# A helical minibinder against a CPXCG cysteine-rich protein

Our starting design was an 83-residue minibinder of three helices, two of which lay against the target, a CPXCG motif-containing cysteine-rich protein from Pseudomonadota.

The target: MKELTEKSISCPYCGETIEVLIDSTDLDEEYIEDCQVCCKPINFLVSESIDGEITVSVYSEDDAY

The starting design: SQAEYEALVRRVMERKRPAFPRLIGILVAEGERDIREVVLMRMERFRNQMLKKLGGNERLRRLFERQFERLRAEIEAALDALQ

Predicted structure:
Amino acid sequence: MKELTEKSISCPYCGETIEVLIDSTDLDEEYIEDCQVCCKPINFLVSESIDGEITVSVYSEDDAY
Amino acid sequence: SQAEYEALVRRVMERKRPAFPRLIGILVAEGERDIREVVLMRMERFRNQMLKKLGGNERLRRLFERQFERLRAEIEAALDALQ
Repeated sequence: MKELTEKSISCPYCGETIEVLIDSTDLDEEYIEDCQVCCKPINFLVSESIDGEITVSVYSEDDAY
Repeated sequence: SQAEYEALVRRVMERKRPAFPRLIGILVAEGERDIREVVLMRMERFRNQMLKKLGGNERLRRLFERQFERLRAEIEAALDALQ
């Protein structure tokens, strides 16, 4: 079982701070999870920094160049 | 620990439980014609992504599936009430 952690992010649509579940299978993946407040689809990108810290980037459909 | 992961799954489910009724209300207000299809598709996406994160941990998967099926039944009843 890989480690499961919760991360706080700000919804790019409504600005609400929400907690999302992240695990190692998300690393280097882009995926969509809906905001639990406004229900809009948030794009997630999970990466690992040089120091090994997990970084979660979120963006709206309009920001997805 | 196993107990910590089970508590985490329960917290995720508690946060998601009100989100689907909220989605129904949003779709009604927007005049969406295919409300049932949209809501159930969003629930299925949530289910699939959660199962991916739980991996091969059968106990966590069974816990989540029980919670999800209960939620799905509640949402189906709410959709039925819309006519």

Helix 1 ran from the target's N-terminus, across its L21, to the loop holding Q36 through C39. Helix 2 lay alongside, offering arginines and lysines to the target's acidic D26, E33 and D34. All the structures here were modeled, so every effect on binding is a prediction rather than a measurement. Each step was compared with the best design up to that point, which I'll call the working design.

## Around the target's L21 and its acidic neighbors

We began with L8F on helix 1, where the leucine had rested against target L4, E6 and L21. This change within the binding region was predicted to strongly disfavor binding, so L8 stayed. The model could not place the variant reliably, which left no new contacts to read. Perhaps the rigid ring was too bulky for the space.

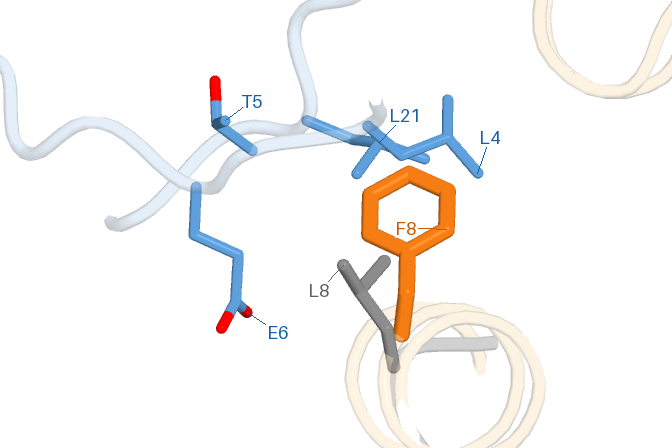
L8F laid onto the starting design's pose near target L4, E6 and L21, with the old side chain gray, the new one orange and target residues blue. Here and below, any dashes link polar atoms that lie close in one sampled model; the text follows the consensus of the predictions, so the two can differ.

The next step combined L8A, L40E and Q49R. Binder L8 had the contacts we just saw, L40 had no lasting ones, and Q49 hydrogen-bonded to the backbone of target I32. Predicted affinity following these changes turned out higher, and all three entered the working design. A8 retained a contact with target E6, and E40 stayed clear of the interface. R49 formed salt bridges with target D26 and E29 and lay against Y31 and E33. A positive charge among those acids is an attractive explanation, but no variant separated the three changes.

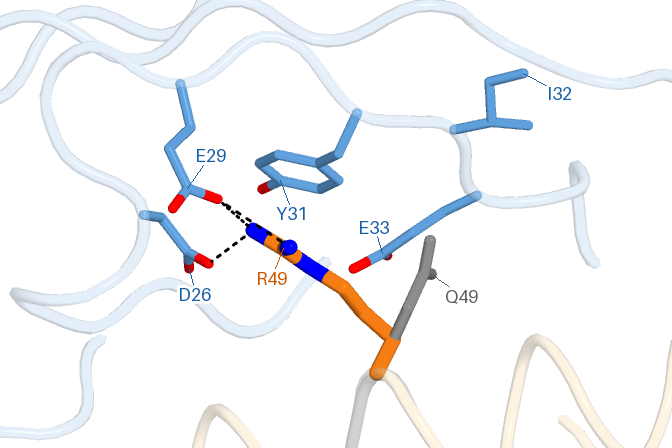
Q49R beside target D26, E29, Y31, I32 and E33.

Then came M50R on helix 2, where methionine had leaned on target L21. Once this change was made, the predicted interaction was severely undermined, and M50 was retained. No dependable bound arrangement emerged. Even on an acidic target, burying a charge against a leucine is probably costly.

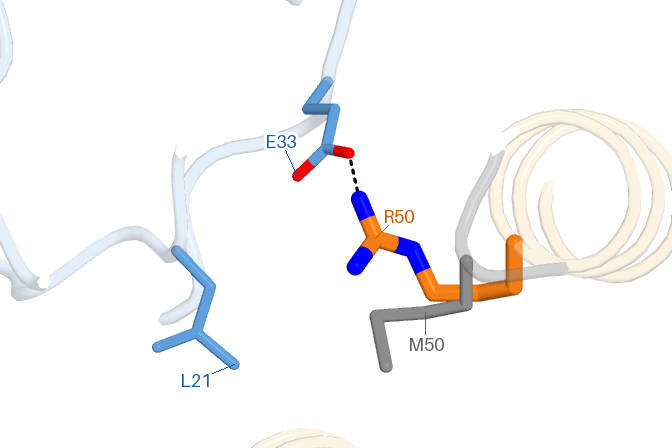
M50R near target L21 and E33.

## The cysteine loop and the target's N-terminus

R42Y replaced a helix 2 arginine that lay against target D34, formed a salt bridge with it and hydrogen-bonded to the backbone of C39. Here's what it did to this binder: it lowered predicted affinity, so R42 stayed. The tyrosine touched both target residues but made neither polar interaction, and binder R22 and I26 lost their packing against target C39. Filling the space was apparently only part of the arginine's job.

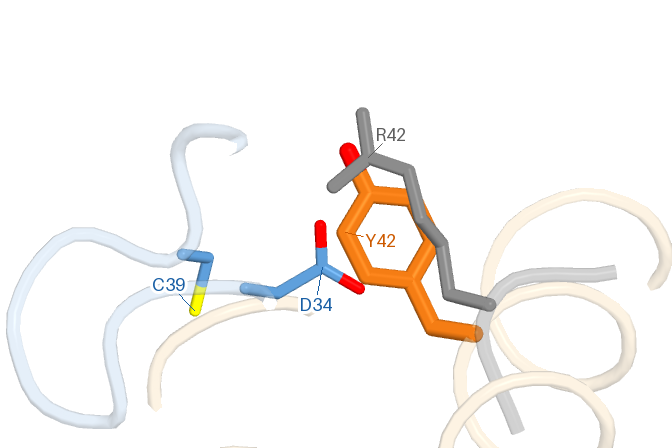
R42Y with target D34 and C39.

At the far end of the interface, Y5K replaced a helix 1 tyrosine that rested on target L4. Engineered into the working design, the mutation tightened predicted binding, and it was carried forward. The lysine kept that contact and added a salt bridge to target E3, while binder L54 now met target L4 too. Lysine probably suited this spot because its hydrocarbon stem could cover a leucine while its charged tip reached an acid.

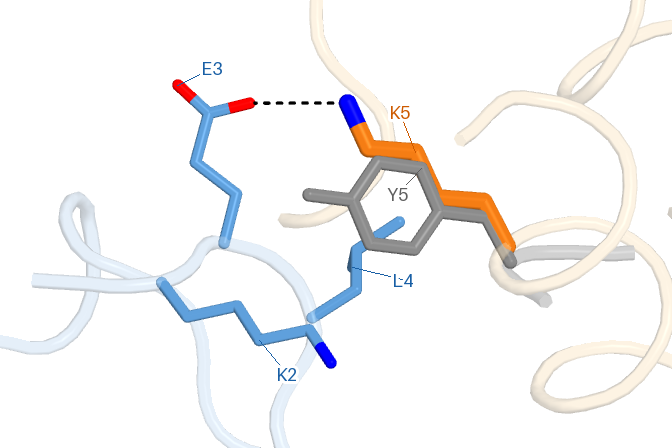
Y5K next to target K2, E3 and L4.

Further along helix 1 came K16Y, at a lysine that hydrogen-bonded to the backbone of target D34. In the model, this change strongly disfavored binding, and it was dropped. Yet the tyrosine preserved the hydrogen bond and added contact with target Q36. Elsewhere, binder R42 stopped packing against target D34, and binder K53 lost a hydrogen bond to target Y31. Removing a positive charge near the acids may have mattered, though the contacts hardly explain so large a fall.

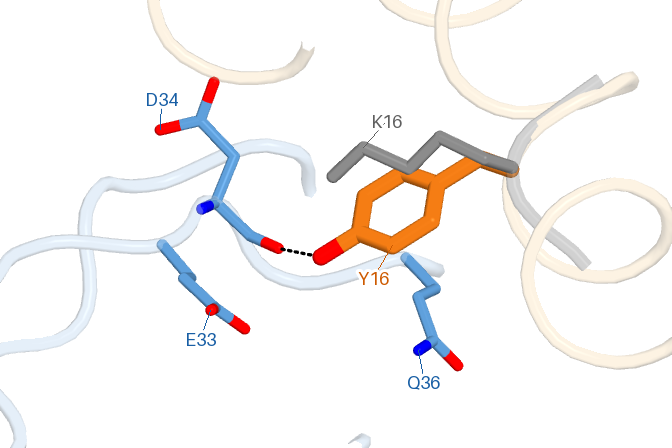
K16Y alongside target E33, D34 and Q36.

## Helix 3 and the two ends of the helix 2 face

E76M took us to helix 3, where the glutamate had no sustained contact with the target. Predicted affinity following this change turned out essentially unchanged, and the working design kept E76. The methionine made no lasting contact either, presumably because the position lay too far from the interface.

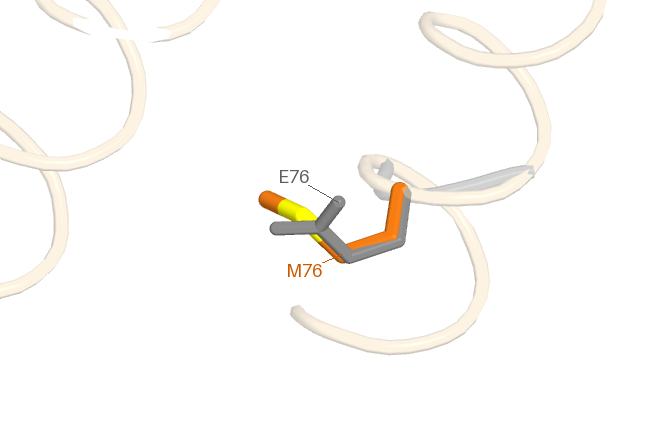
E76M, with no target residue close enough to be drawn.

With R42N we returned to the arginine that linked target D34 with the backbone of C39. Once the change was made, the predicted interaction was badly undermined, so the arginine stayed. The model found no convincing placement. Asparagine lacks both the charge and the length of arginine, whereas tyrosine had at least reached the two target residues, which may explain its smaller penalty.

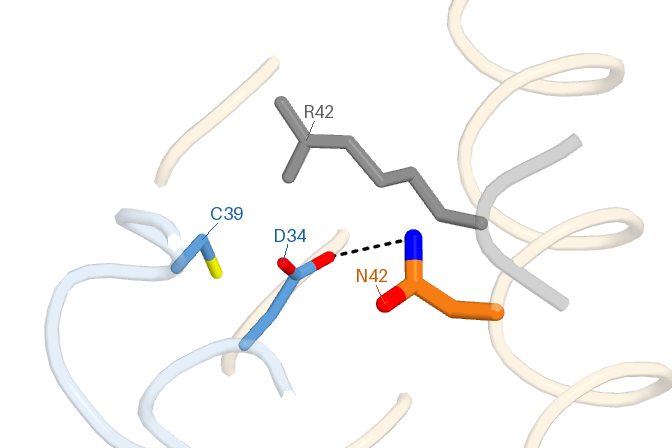
R42N near target D34 and C39.

L54F, toward the other end of helix 2, enlarged a leucine that sat against target L4. What did that do to this binder? It lowered predicted affinity, and L54 remained. The ring only grazed target L4, and the hydrogen bond from binder K53 to target Y31 disappeared. The flat ring probably fitted this corner less well than a branched side chain.

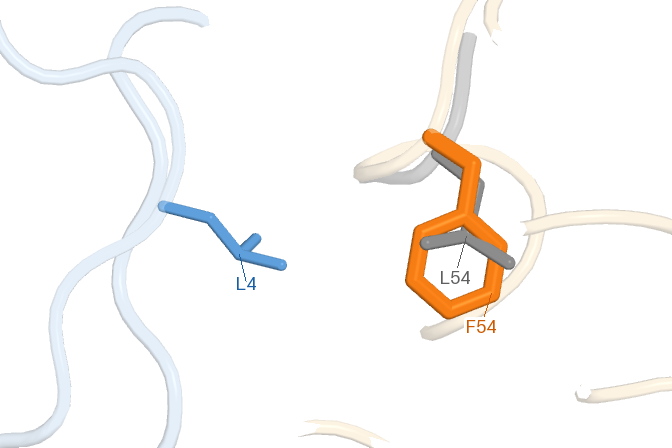
L54F and target L4.

Next door was K53L. This lysine formed salt bridges with target D26 and E33, hydrogen-bonded to Y31 and the backbone of L21, and lay against D23 and D26. Engineered into the working design, the mutation greatly loosened predicted binding and was set aside. Leucine touched target L4, L21, I22 and D23, and binder R49 picked up hydrogen bonds to Y31 and the L21 backbone. But R49 lost its bridge to target E29, and binder K5 let go of target E3 and L4. Nonpolar packing seemed a poor substitute for a charge between two acids.

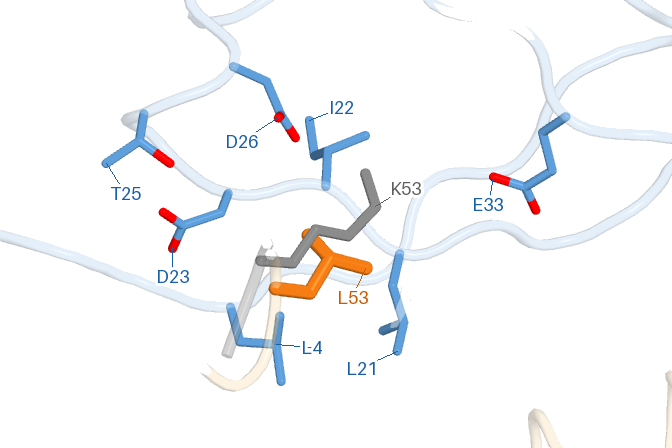
K53L among target L21, I22, D23, D26 and E33.

## The charged side chains along both helices

The following step combined A8L, R22Y and K52L. Binder A8 by now only brushed target E6 and L21, R22 lay against target C39, and K52 bound target E29 and the backbone of T25. Together, these changes within the binding region were predicted to strongly disfavor binding, and none was kept. L8 regained its original contacts, Y22 settled on target C38, and L52 scarcely reached target D23 and T25. Binder K5, R15 and I26 each lost a contact as well. Giving up two positive charges may have hurt, but we cannot assign the loss to any one change.

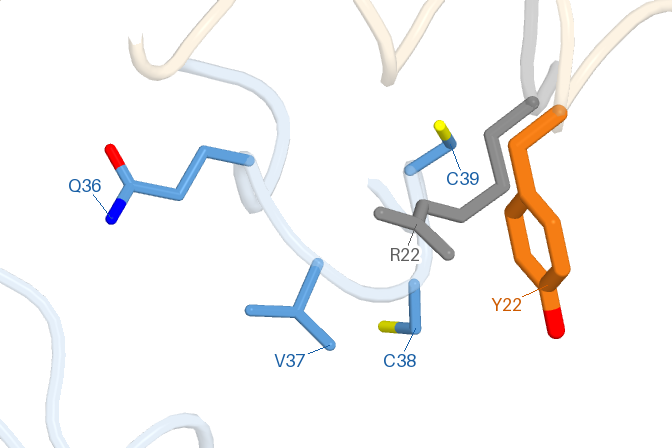
R22Y by target Q36, V37, C38 and C39.

R15K kept the charge while changing the side chain. This helix 1 arginine formed a salt bridge with target E6, hydrogen-bonded to the backbone of E19, and lay against E19 and Q36. Predicted affinity following the swap turned out much lower, so R15 stayed. Lysine formed a salt bridge with target E19 and still touched Q36, but lost both E6 and the backbone bond. Arginine's broad guanidinium group can engage several partners at once, which the lysine apparently could not do here.

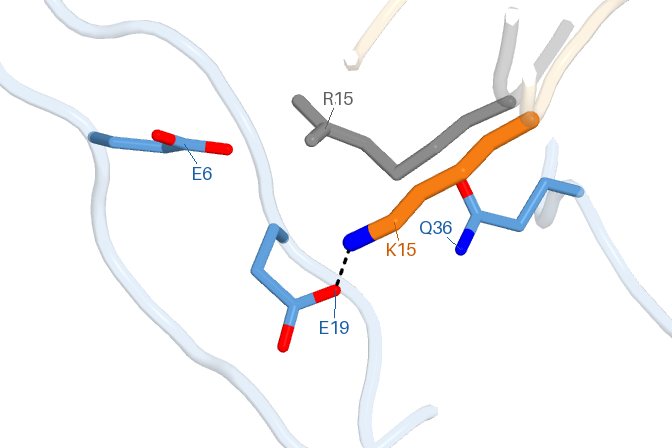
R15K with target E6, E19 and Q36.

R45K made the same exchange on helix 2, where arginine rested on target I32 and formed a salt bridge with D34. Once it was made, the modeled interaction was sharply undermined, and R45 was retained. The bridge survived, but the I32 contact did not. Binder K16 also lost its bond to the target D34 backbone, and binder R49 its bridge to target E29. Arginine's shape may have helped hold the neighboring interactions in register.

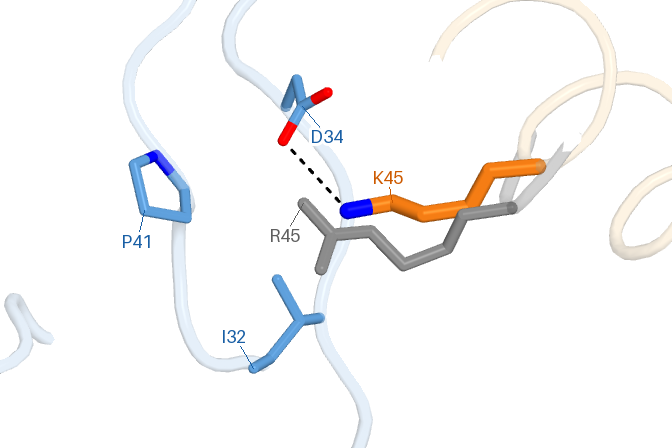
R45K near target I32, D34 and P41.

K53N revisited the lysine between target D26 and E33, this time with a short polar residue. Here's what it did: it lowered predicted affinity by a wide margin, so K53 stayed. Asparagine hydrogen-bonded to target D23 and D26 but could form no salt bridges, and binder R49 and K5 rearranged much as they had with leucine. With both a polar and a nonpolar replacement faring poorly, the position probably needed lysine's charge and reach.

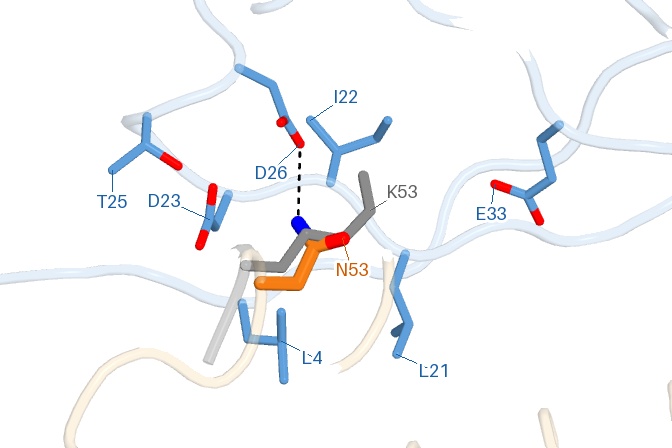
K53N among target L21, D23, T25, D26 and E33.

Then A8V, R42G and R45N arrived together. The alanine lightly touched target E6 and L21, while both arginines formed salt bridges with target D34, R42 also reaching C39 and R45 resting on I32. Engineered into the working design, this set drastically loosened predicted binding and was discarded. The complex could not be modeled with confidence. Losing both arginines is a plausible cause, given the earlier single changes, although the valine's part is unknown.

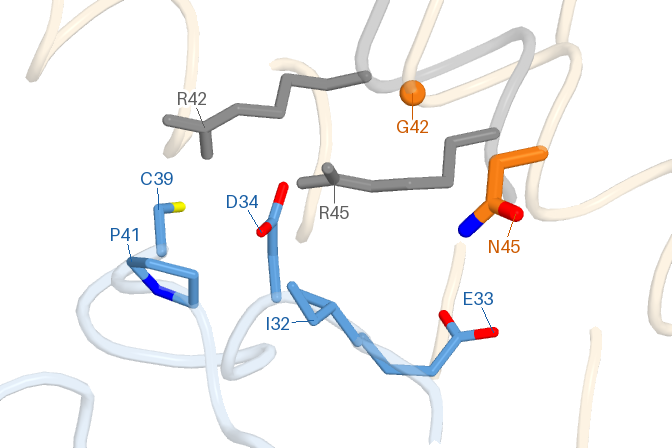
R45N and R42G opposite target I32, E33, D34, C39 and P41.

## Along helix 1

A19V enlarged an alanine that sat against target Q36. This change within the binding region disfavored binding in the prediction, and A19 remained. Valine touched both target Q36 and C39, but binder R42 no longer packed against target D34. The extra bulk may have nudged the loop and disturbed the fit nearby.

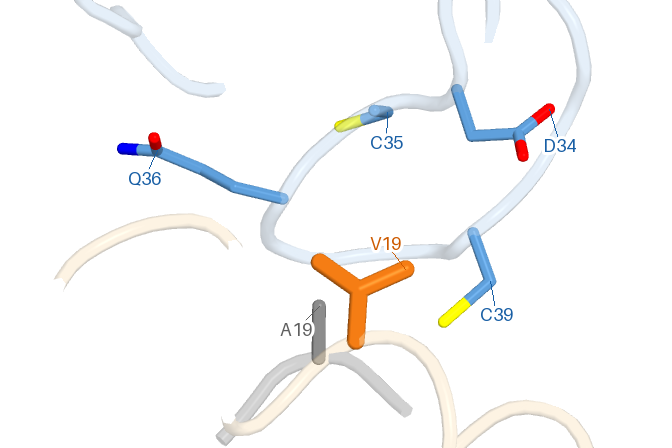
A19V facing target D34, C35, Q36 and C39.

K5A shortened the lysine that paired with target E3 and covered L4. Predicted affinity following this change turned out lower, so K5 stayed. Alanine made no persistent contact, and binder L54 lost target L4 too. That suggests the earlier gain came from what lysine supplied, beyond simply removing the tyrosine.

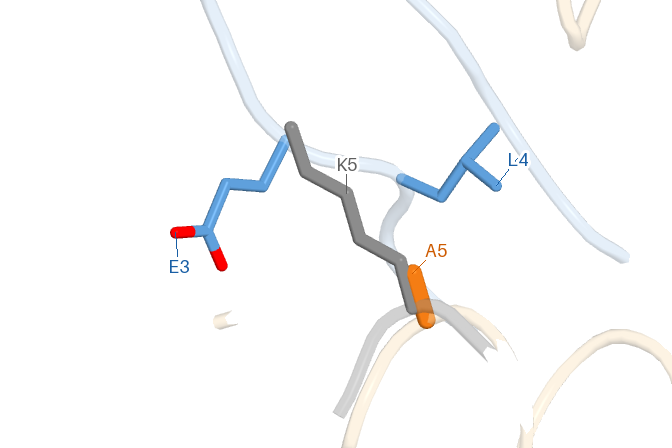
K5A near target E3 and L4.

Beside it, E4R reversed the charge of a binder glutamate that had no stable contact with the target. Once this change was made, the predicted interaction was strengthened, and it joined the working design. The arginine lay against target K2 and hydrogen-bonded to the backbone of target E3 and L4. Those bonds, perhaps helped by the target's overall negative charge, apparently outweighed the like charge of K2 close by.

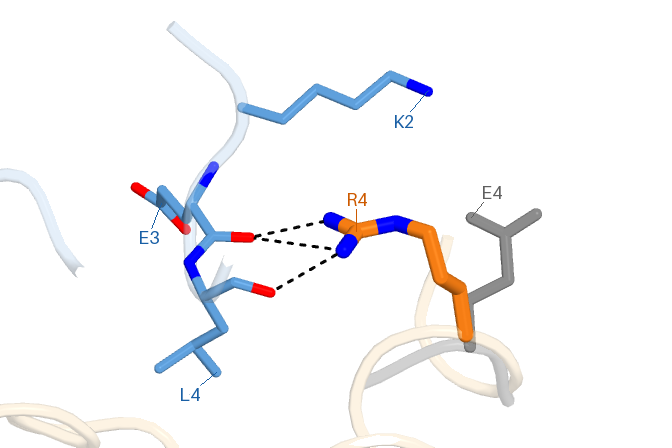
E4R with target K2, E3 and L4.

## What this target wants from a binder

The best design overall carried E4R, Y5K, L8A, L40E and Q49R. It was predicted to bind far better than the start, with a confidently modeled interface.

Its sequence: SQARKEAAVRRVMERKRPAFPRLIGILVAEGERDIREVVEMRMERFRNRMLKKLGGNERLRRLFERQFERLRAEIEAALDALQ

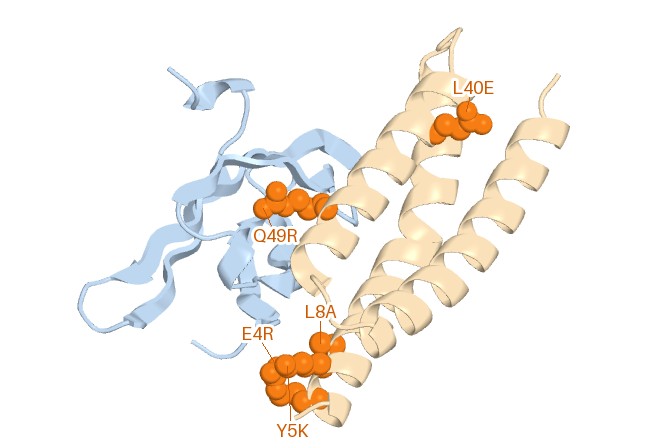
The whole final complex, with the target pale blue, the binder pale orange and side chains that differ from the start as orange spheres.

The predictions favored long, positively charged side chains in specific places. On the binder, that meant R42 and R45 at target D34, K53 between target D26 and E33, R15 spanning target E6 and E19, and K16 near the target D34 backbone. At the target's N-terminus, they favored binder R4 for backbone hydrogen bonds and K5 for pairing with E3. Binder R49 also fitted this pattern, though it was never tested alone.

Between those charges, the models preferred a snug nonpolar fit, with binder M50 on target L21, L54 on target L4 and a small A19 against target Q36. Alanine at binder position 8 was compatible with that fit, but its own benefit was not isolated.

The predictions argued against phenylalanine at binder positions 8 and 54, added bulk at 19, a charge at 50, and neutral replacements at 5, 16, 42 and 53. Even keeping the charge was not enough at 15 and 45, where they strongly favored arginine over lysine.